Reading mutations in a minibinder for an archaeal MoaD family protein

The target is an archaeal MoaD family protein from Haloquadratum walsbyi, and the sequence used here may cover just one domain of it. The binder is a 63-residue miniprotein.

Target sequence: MPTAESNKESDESSTTQDDTNMSTISITWRLFADLAEIAGTREASIEIAASATVGDALDRLLENKPTLADRVLADTETGLATEINLFQNGSDAKRDNQLIDGDELALFPPVTGG

Starting binder sequence: PPSFDEDELYEVVVADKKKNTYYTIELTGRKIREIMLIANVEYDDNGYTYLIIKNLIYLVLPR

In silico complex, binder last:
Amino acid sequence: MPTAESNKESDESSTTQDDTNMSTISITWRLFADLAEIAGTREASIEIAASATVGDALDRLLENKPTLADRVLADTETGLATEINLFQNGSDAKRDNQLIDGDELALFPPVTGG
Amino acid sequence: PPSFDEDELYEVVVADKKKNTYYTIELTGRKIREIMLIANVEYDDNGYTYLIIKNLIYLVLPR
């Protein structure tokens, strides 16, 4: 009866992935307009090392989205197309910025077509 | 071009390209239509509406 004990140890210690989660954080990308269409989503959650930078999060977003990478990346001083804006929690971000768990990152495209 | 219902709430991203900031708000269709009177209005094929006033862009997200 109560000895059906998935329960006893189903104590939280049995769900021990928490220890590995202490070294990772979760951030969310928001993608707008044609960037969202190219990516196939308006939002993407990414788990990444707690020590990672915004640039690392960008690399993770793009590593399996080559068409999005083509639109966002360019041979410029920042490595981004000059018309693309990169935001962290609503503010202009640099690739070297530190991440915080729960950060919202965003890529804002140029005004479409003009 | 989309027609905004006066009492419906729409999610709107407000980007300031001079300050390089953005935030998200909800606006009624009435307020959006008021902004449209003074903005350059652009639409895309994916249902987004852009309201552009100088360095401000109001991006009305599709529902």

The site on the target takes in strand residues R30, F32, N85, F87, A106 and F108, helix residues D34, A36 and E37, and loop residues A33, R42, G90 to D92 and P109 to T112. Every structure and verdict here comes from computation, and no affinity has been measured.

Mutations are always in the binder. Each mutant is made from, and compared with, the best design so far, called the working design. At first this is the starting binder, which has no reliable modelled position on the target.

What does Y50F, in the binder's fourth strand, do to predicted binding? With the pose unsettled, Y50 has no contacts that can be trusted.

Nothing notable; predicted binding holds steady. F50 lies against the target's A33 and V111, but removing the hydroxyl brings no clear gain. The starting binder stays.

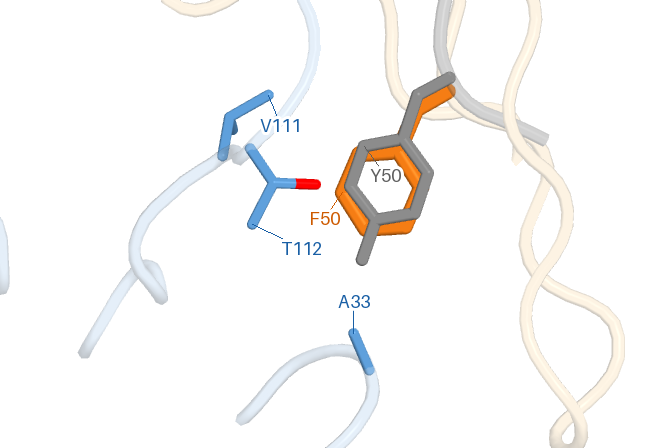
Y50F near target A33, V111 and T112, with the old side chain in gray, the new one in orange and target residues in blue. The close-ups each come from a single predicted structure, whose polar contacts are dashed; a bond that most other predictions lack is treated as absent in the text.

Is A15K, in the first strand, an improvement over the working design? A15 likewise has no dependable contacts.

Yes, a large predicted improvement. K15 hydrogen-bonds to the target's N85 and rests against F108. Lysine offers a long hydrocarbon stem with a polar tip, so it can plausibly serve an aromatic ring and an amide at once, which alanine cannot. A15K joins the working design.

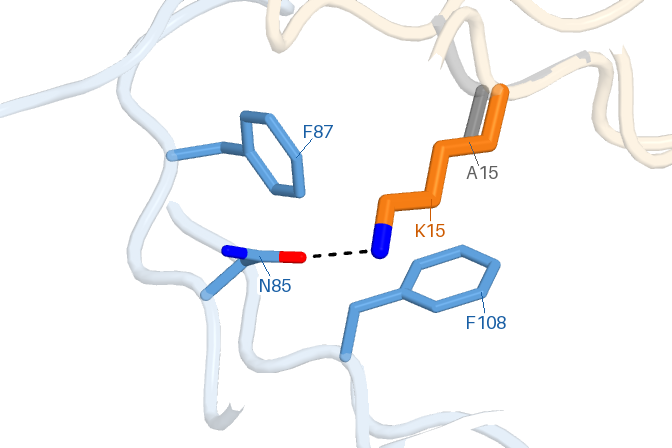
A15K with target N85, F87 and F108.

Is L61Y, in a loop near the binder's C-terminus, beneficial, detrimental or neutral? L61 only grazes the target's R30, F32 and R42.

Detrimental, by prediction. Y61 leans on target R42 and binder L59 gains contact with target A33, but binder P62 loses both its packing and its backbone hydrogen bond with R42. The larger ring seems to displace a useful neighbour. L61 is kept.

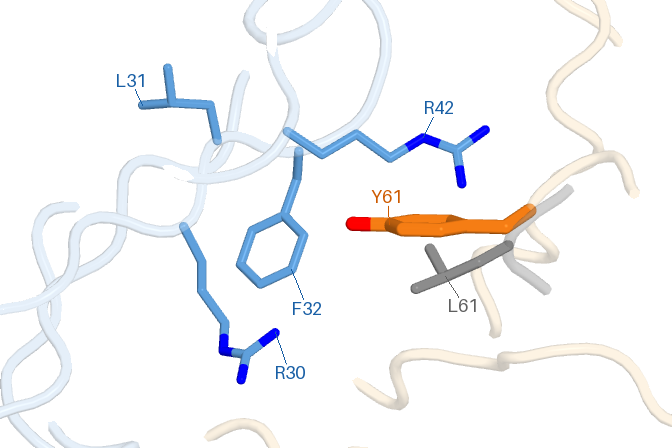
L61Y with target R30, F32 and R42.

Is E11V, in the first strand, favourable or unfavourable for binding? E11 forms a salt bridge with the target's R30.

Strongly unfavourable in the prediction. V11 makes no lasting contact with the target. Valine suits a strand, but it is short and uncharged, and losing the charge pair probably explains the drop. E11 remains.

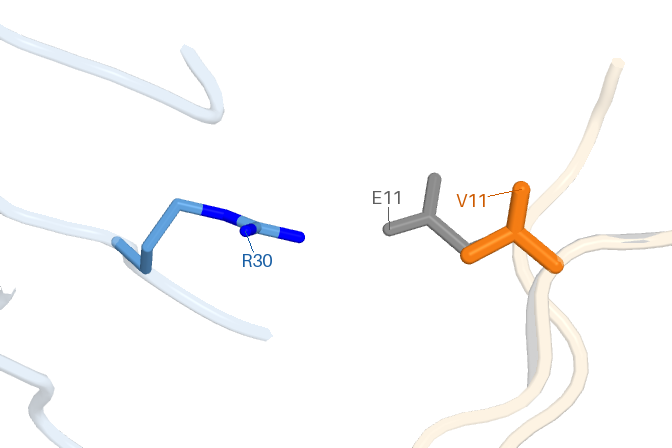
E11V with target R30.

True or false: K15Y/N20D would favour binding. K15 hydrogen-bonds to target N85 and touches F108. N20, in the second strand, packs against target D92 and hydrogen-bonds to it, including a backbone-to-backbone bond.

False; it is predicted to weaken binding. Y15 lies against target F87 and F108 but lacks the bond to N85, while D20 puts a negative charge beside that of D92. Either the missing bond or the repulsion could be responsible, and neither mutation is kept.

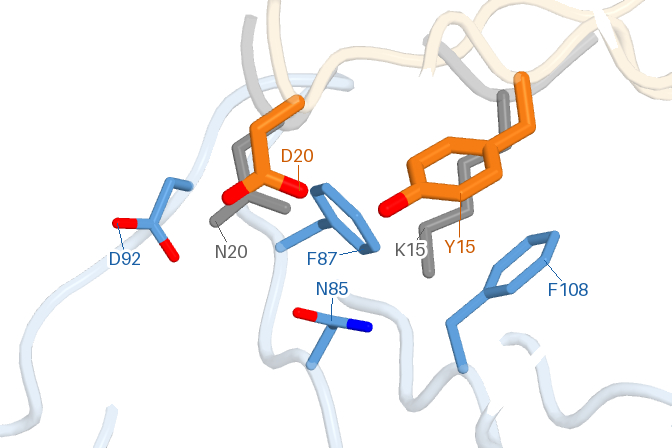
K15Y/N20D with target N85, F87, D92 and F108.

Is L59E, in the fifth strand, an upgrade? L59 nestles against the target's F32 and F108.

No, it is a steep predicted downgrade, and the binder no longer has a trustworthy pose. A carboxylate is costly to bury against two phenylalanines, which give it nothing to replace the water it sheds. That likely upsets a hydrophobic centre of the interface, and L59 stays.

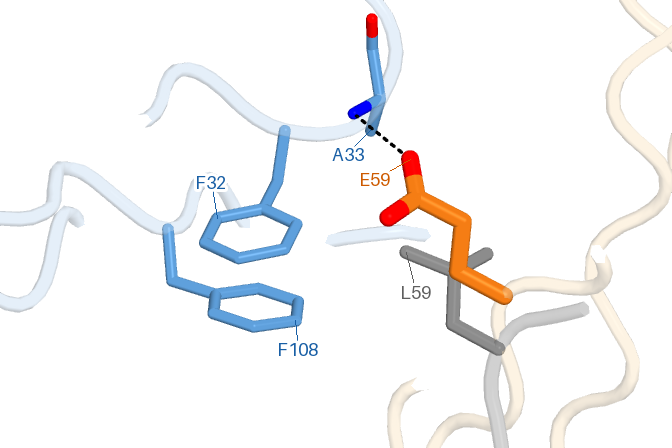
L59E with target F32, A33 and F108.

What does I57A, also in the fifth strand, do to binding? I57 sits against the target's V111.

It weakens predicted binding. A57 only brushes target T112, and the contact with V111 is gone. A single methyl group appears too short to cover that nonpolar side chain. I57 is retained.

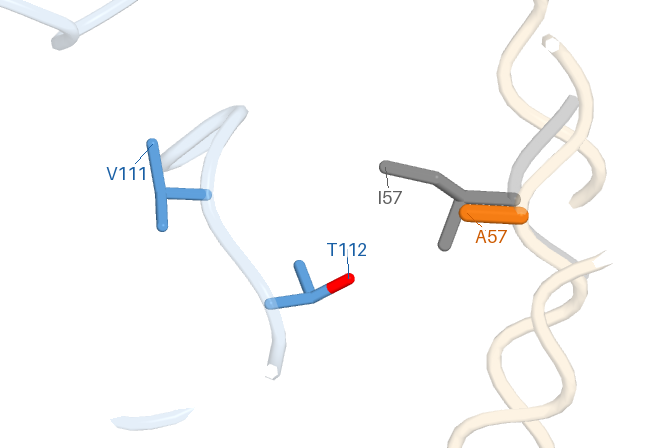
I57A with target V111 and T112.

Is E11K an improvement over the working design? Here the glutamate paired with target R30 becomes a lysine.

No, the prediction is a long step backward. K11 finds no stable partner on the target. Repulsion from R30 may contribute, but neutral valine also fares very badly, so the simplest reading is that the salt bridge itself matters. E11 stays.

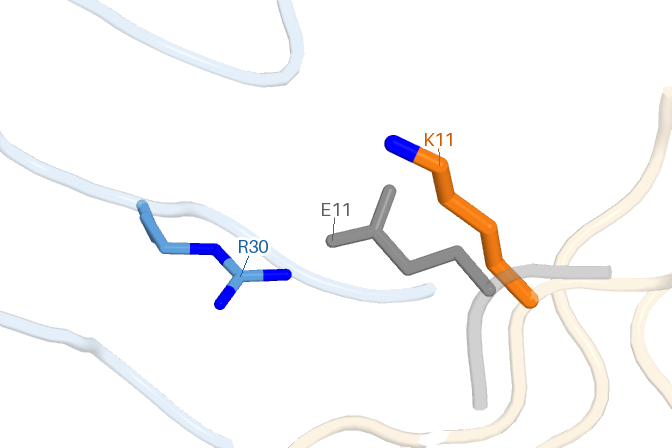
E11K with target R30.

Would you call N20D/Y22T beneficial, detrimental or neutral? N20 bonds to target D92. Y22, on the same strand, packs against target F32, F87, G90 and A106, pairs its backbone with G90 and hydrogen-bonds to E104.

Severely detrimental, as computed, with no dependable pose left. The earlier mutant carrying N20D still docks, which hints that shrinking Y22 to a small polar residue adds to the damage, although neither mutation is tested alone. Both are discarded.

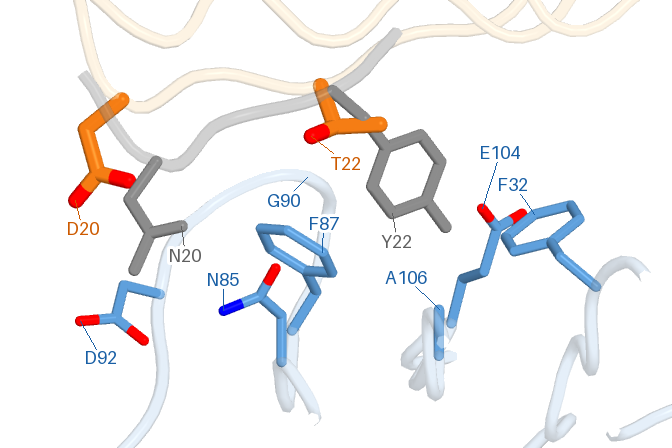
N20D/Y22T laid onto the working design's pose, with target F32, F87, G90, D92 and E104.

Is E42L/Y50E favourable or unfavourable? Binder E42, in the third strand, makes glancing contact with target T112 and G113, and Y50 rests on target V111.

Unfavourable for predicted binding. E50 still touches V111 and hydrogen-bonds to the backbone of target G113. Binder L42 and I52 also settle against G113, and binder Y22 reaches target F108. Added contacts alone therefore do not explain the result; replacing a ring with a charge beside V111 may be the cost. The pair is dropped.

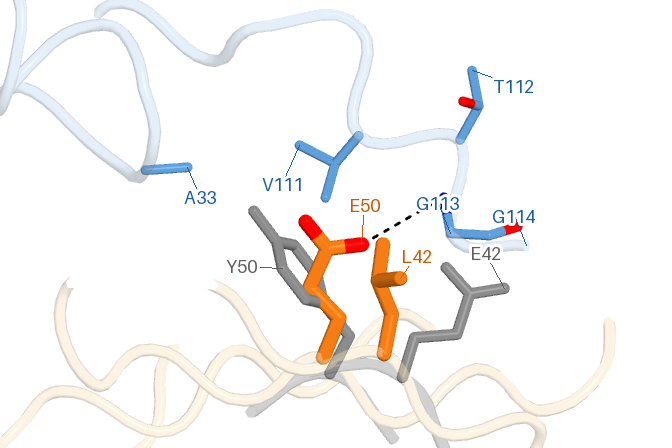
E42L/Y50E with target A33, V111, T112 and G113.

True or false: Y22D/I52T would favour binding. Y22 covers the target's patch around F32 and F87, while I52, in the fourth strand, only skims target V111.

False; predicted binding falls sharply and the pose becomes uncertain. Aspartate would bring a charge to an aromatic patch, near the target's acidic E104. Since Y22 has far more contact to lose, it is the likelier cause, though I52T cannot be excluded. Neither is adopted.

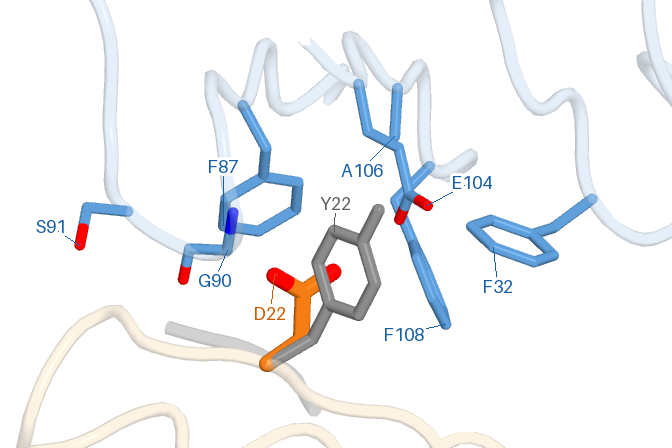
Y22D laid onto the working design's pose, with target F32, F87, G90, E104 and F108.

Is E42W/Y48F an upgrade? Binder E42 lightly touches target T112 and G113. Y48, in the fourth strand, packs against target A33 and hydrogen-bonds to its backbone.

No, it is a major predicted downgrade. W42 lies on target T112, and F48 keeps the packing with A33 but has no hydroxyl to form the bond. That loss, the bulk of tryptophan, or both may be to blame. The working design is unchanged.

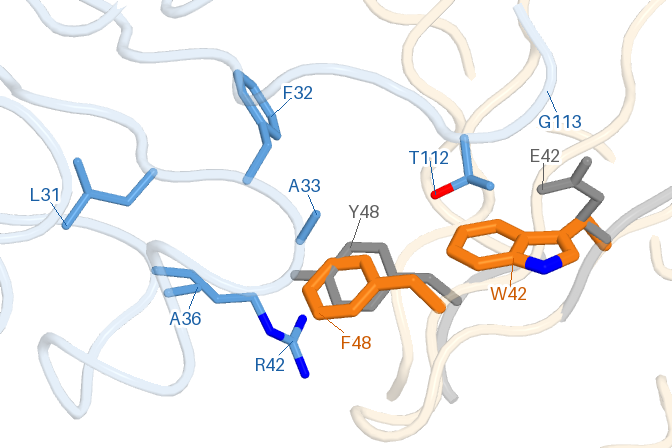
E42W/Y48F with target A33, A36, T112 and G113.

What does V13A/Y22L do to binding? V13, in the first strand, touches target F32. Y22 packs against target F32, F87, G90 and A106, with hydrogen bonds to the G90 backbone and E104.

It greatly strengthens predicted binding. A13 still touches F32. L22 keeps F32, F87 and the backbone bond with G90, and gains target F108 while giving up A106 and E104. Binder L61 now packs against F32, though binder P62 loses its hydrogen bond to target R42. Two smaller nonpolar side chains may let the surfaces fit more closely, with leucine preserving the hydrophobic cover that threonine and aspartate lack. The credit cannot be divided, and both mutations enter the working design.

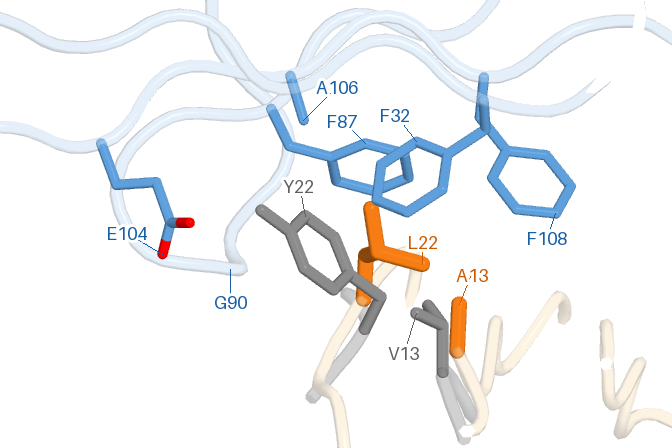
V13A/Y22L with target F32, F87, G90 and F108.

Is E42Y/Y50W an improvement over this working design? Binder E42 just grazes target T112, G113 and G114, and Y50 now lies against target F108 and V111.

Yes, it is a predicted improvement. W50 spans target A33, F108 and V111, binder I52 closes onto V111, and Y42 makes only faint contact with V111. The broad indole ring plausibly covers this nonpolar surface better, although the two mutations are not separated. Both are carried forward.

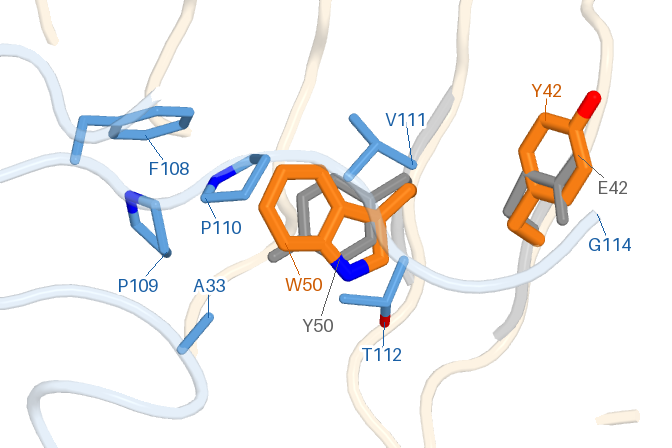
E42Y/Y50W with target A33, F108, P109 and V111.

Is Y48F on its own beneficial, detrimental or neutral? In the current working design, Y48 packs against target A33 and E37 and hydrogen-bonds to E37.

Detrimental to predicted binding. F48 keeps both packing contacts and loses the hydrogen bond, which points to the hydroxyl as the useful feature. This fits the earlier E42W/Y48F result, where the bond had a different partner. Y48 is kept.

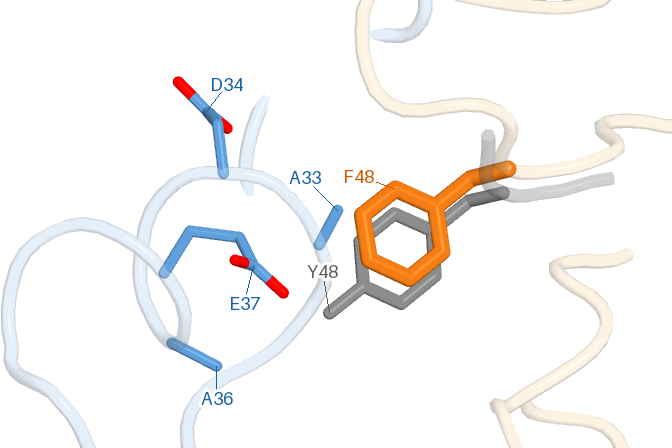
Y48F with target A33, D34, A36 and E37.

Is L61W favourable or unfavourable? L61 now rests against the target's F32.

Unfavourable, according to the prediction. W61 retains F32 and adds target R42, so the contacts give no clear explanation. Tyrosine also loses ground here, suggesting that a large ring fits this loop poorly. L61 stays.

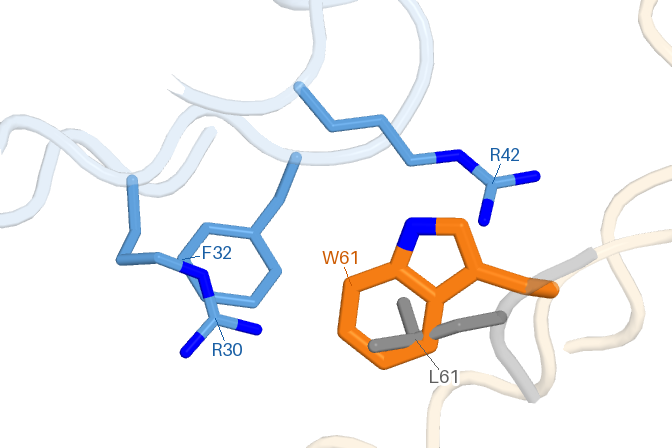
L61W with target R30, F32 and R42.

The best design overall carries V13A/A15K/Y22L/E42Y/Y50W. It has a confidently modelled interface and is predicted to bind far better than the starting binder.

Final binder sequence: PPSFDEDELYEVAVKDKKKNTLYTIELTGRKIREIMLIANVYYDDNGYTWLIIKNLIYLVLPR

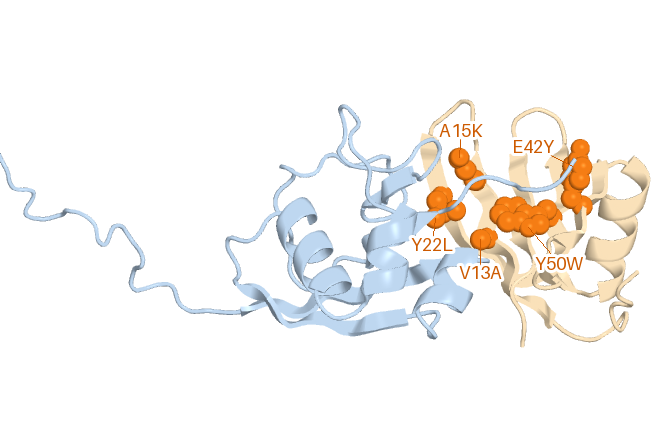
The final complex, with the target in pale blue, the binder in pale orange and side chains that differ from the start as orange spheres.

For this target, the predictions favour a well-fitted nonpolar centre. Binder A13, L22, L59 and L61 gather around target F32, with L22 also reaching F87 and both L22 and L59 reaching F108. Next to them, a broad aromatic at binder position 50 covers target A33, F108 and V111, and isoleucines at 52 and 57 add to the cover on V111.

Around that centre, the predictions favour specific polar partners: glutamate at binder position 11 for target R30, lysine at 15 for N85 and the nearby rings, and a tyrosine hydroxyl at 48 for E37. Binder residues 20 and 22 pair their backbones with target D92 and G90, and neutral asparagine appears to suit position 20. Binder N46 and P62 line the edge at target E37 and R42.

The predictions argue against removing the acid at 11 or the hydroxyl at 48, placing a charge at 59, shortening 57, or putting a large ring at 61. On the less direct evidence of paired mutations, they also disfavour acids at 20 and 50 and small polar or charged residues at 22.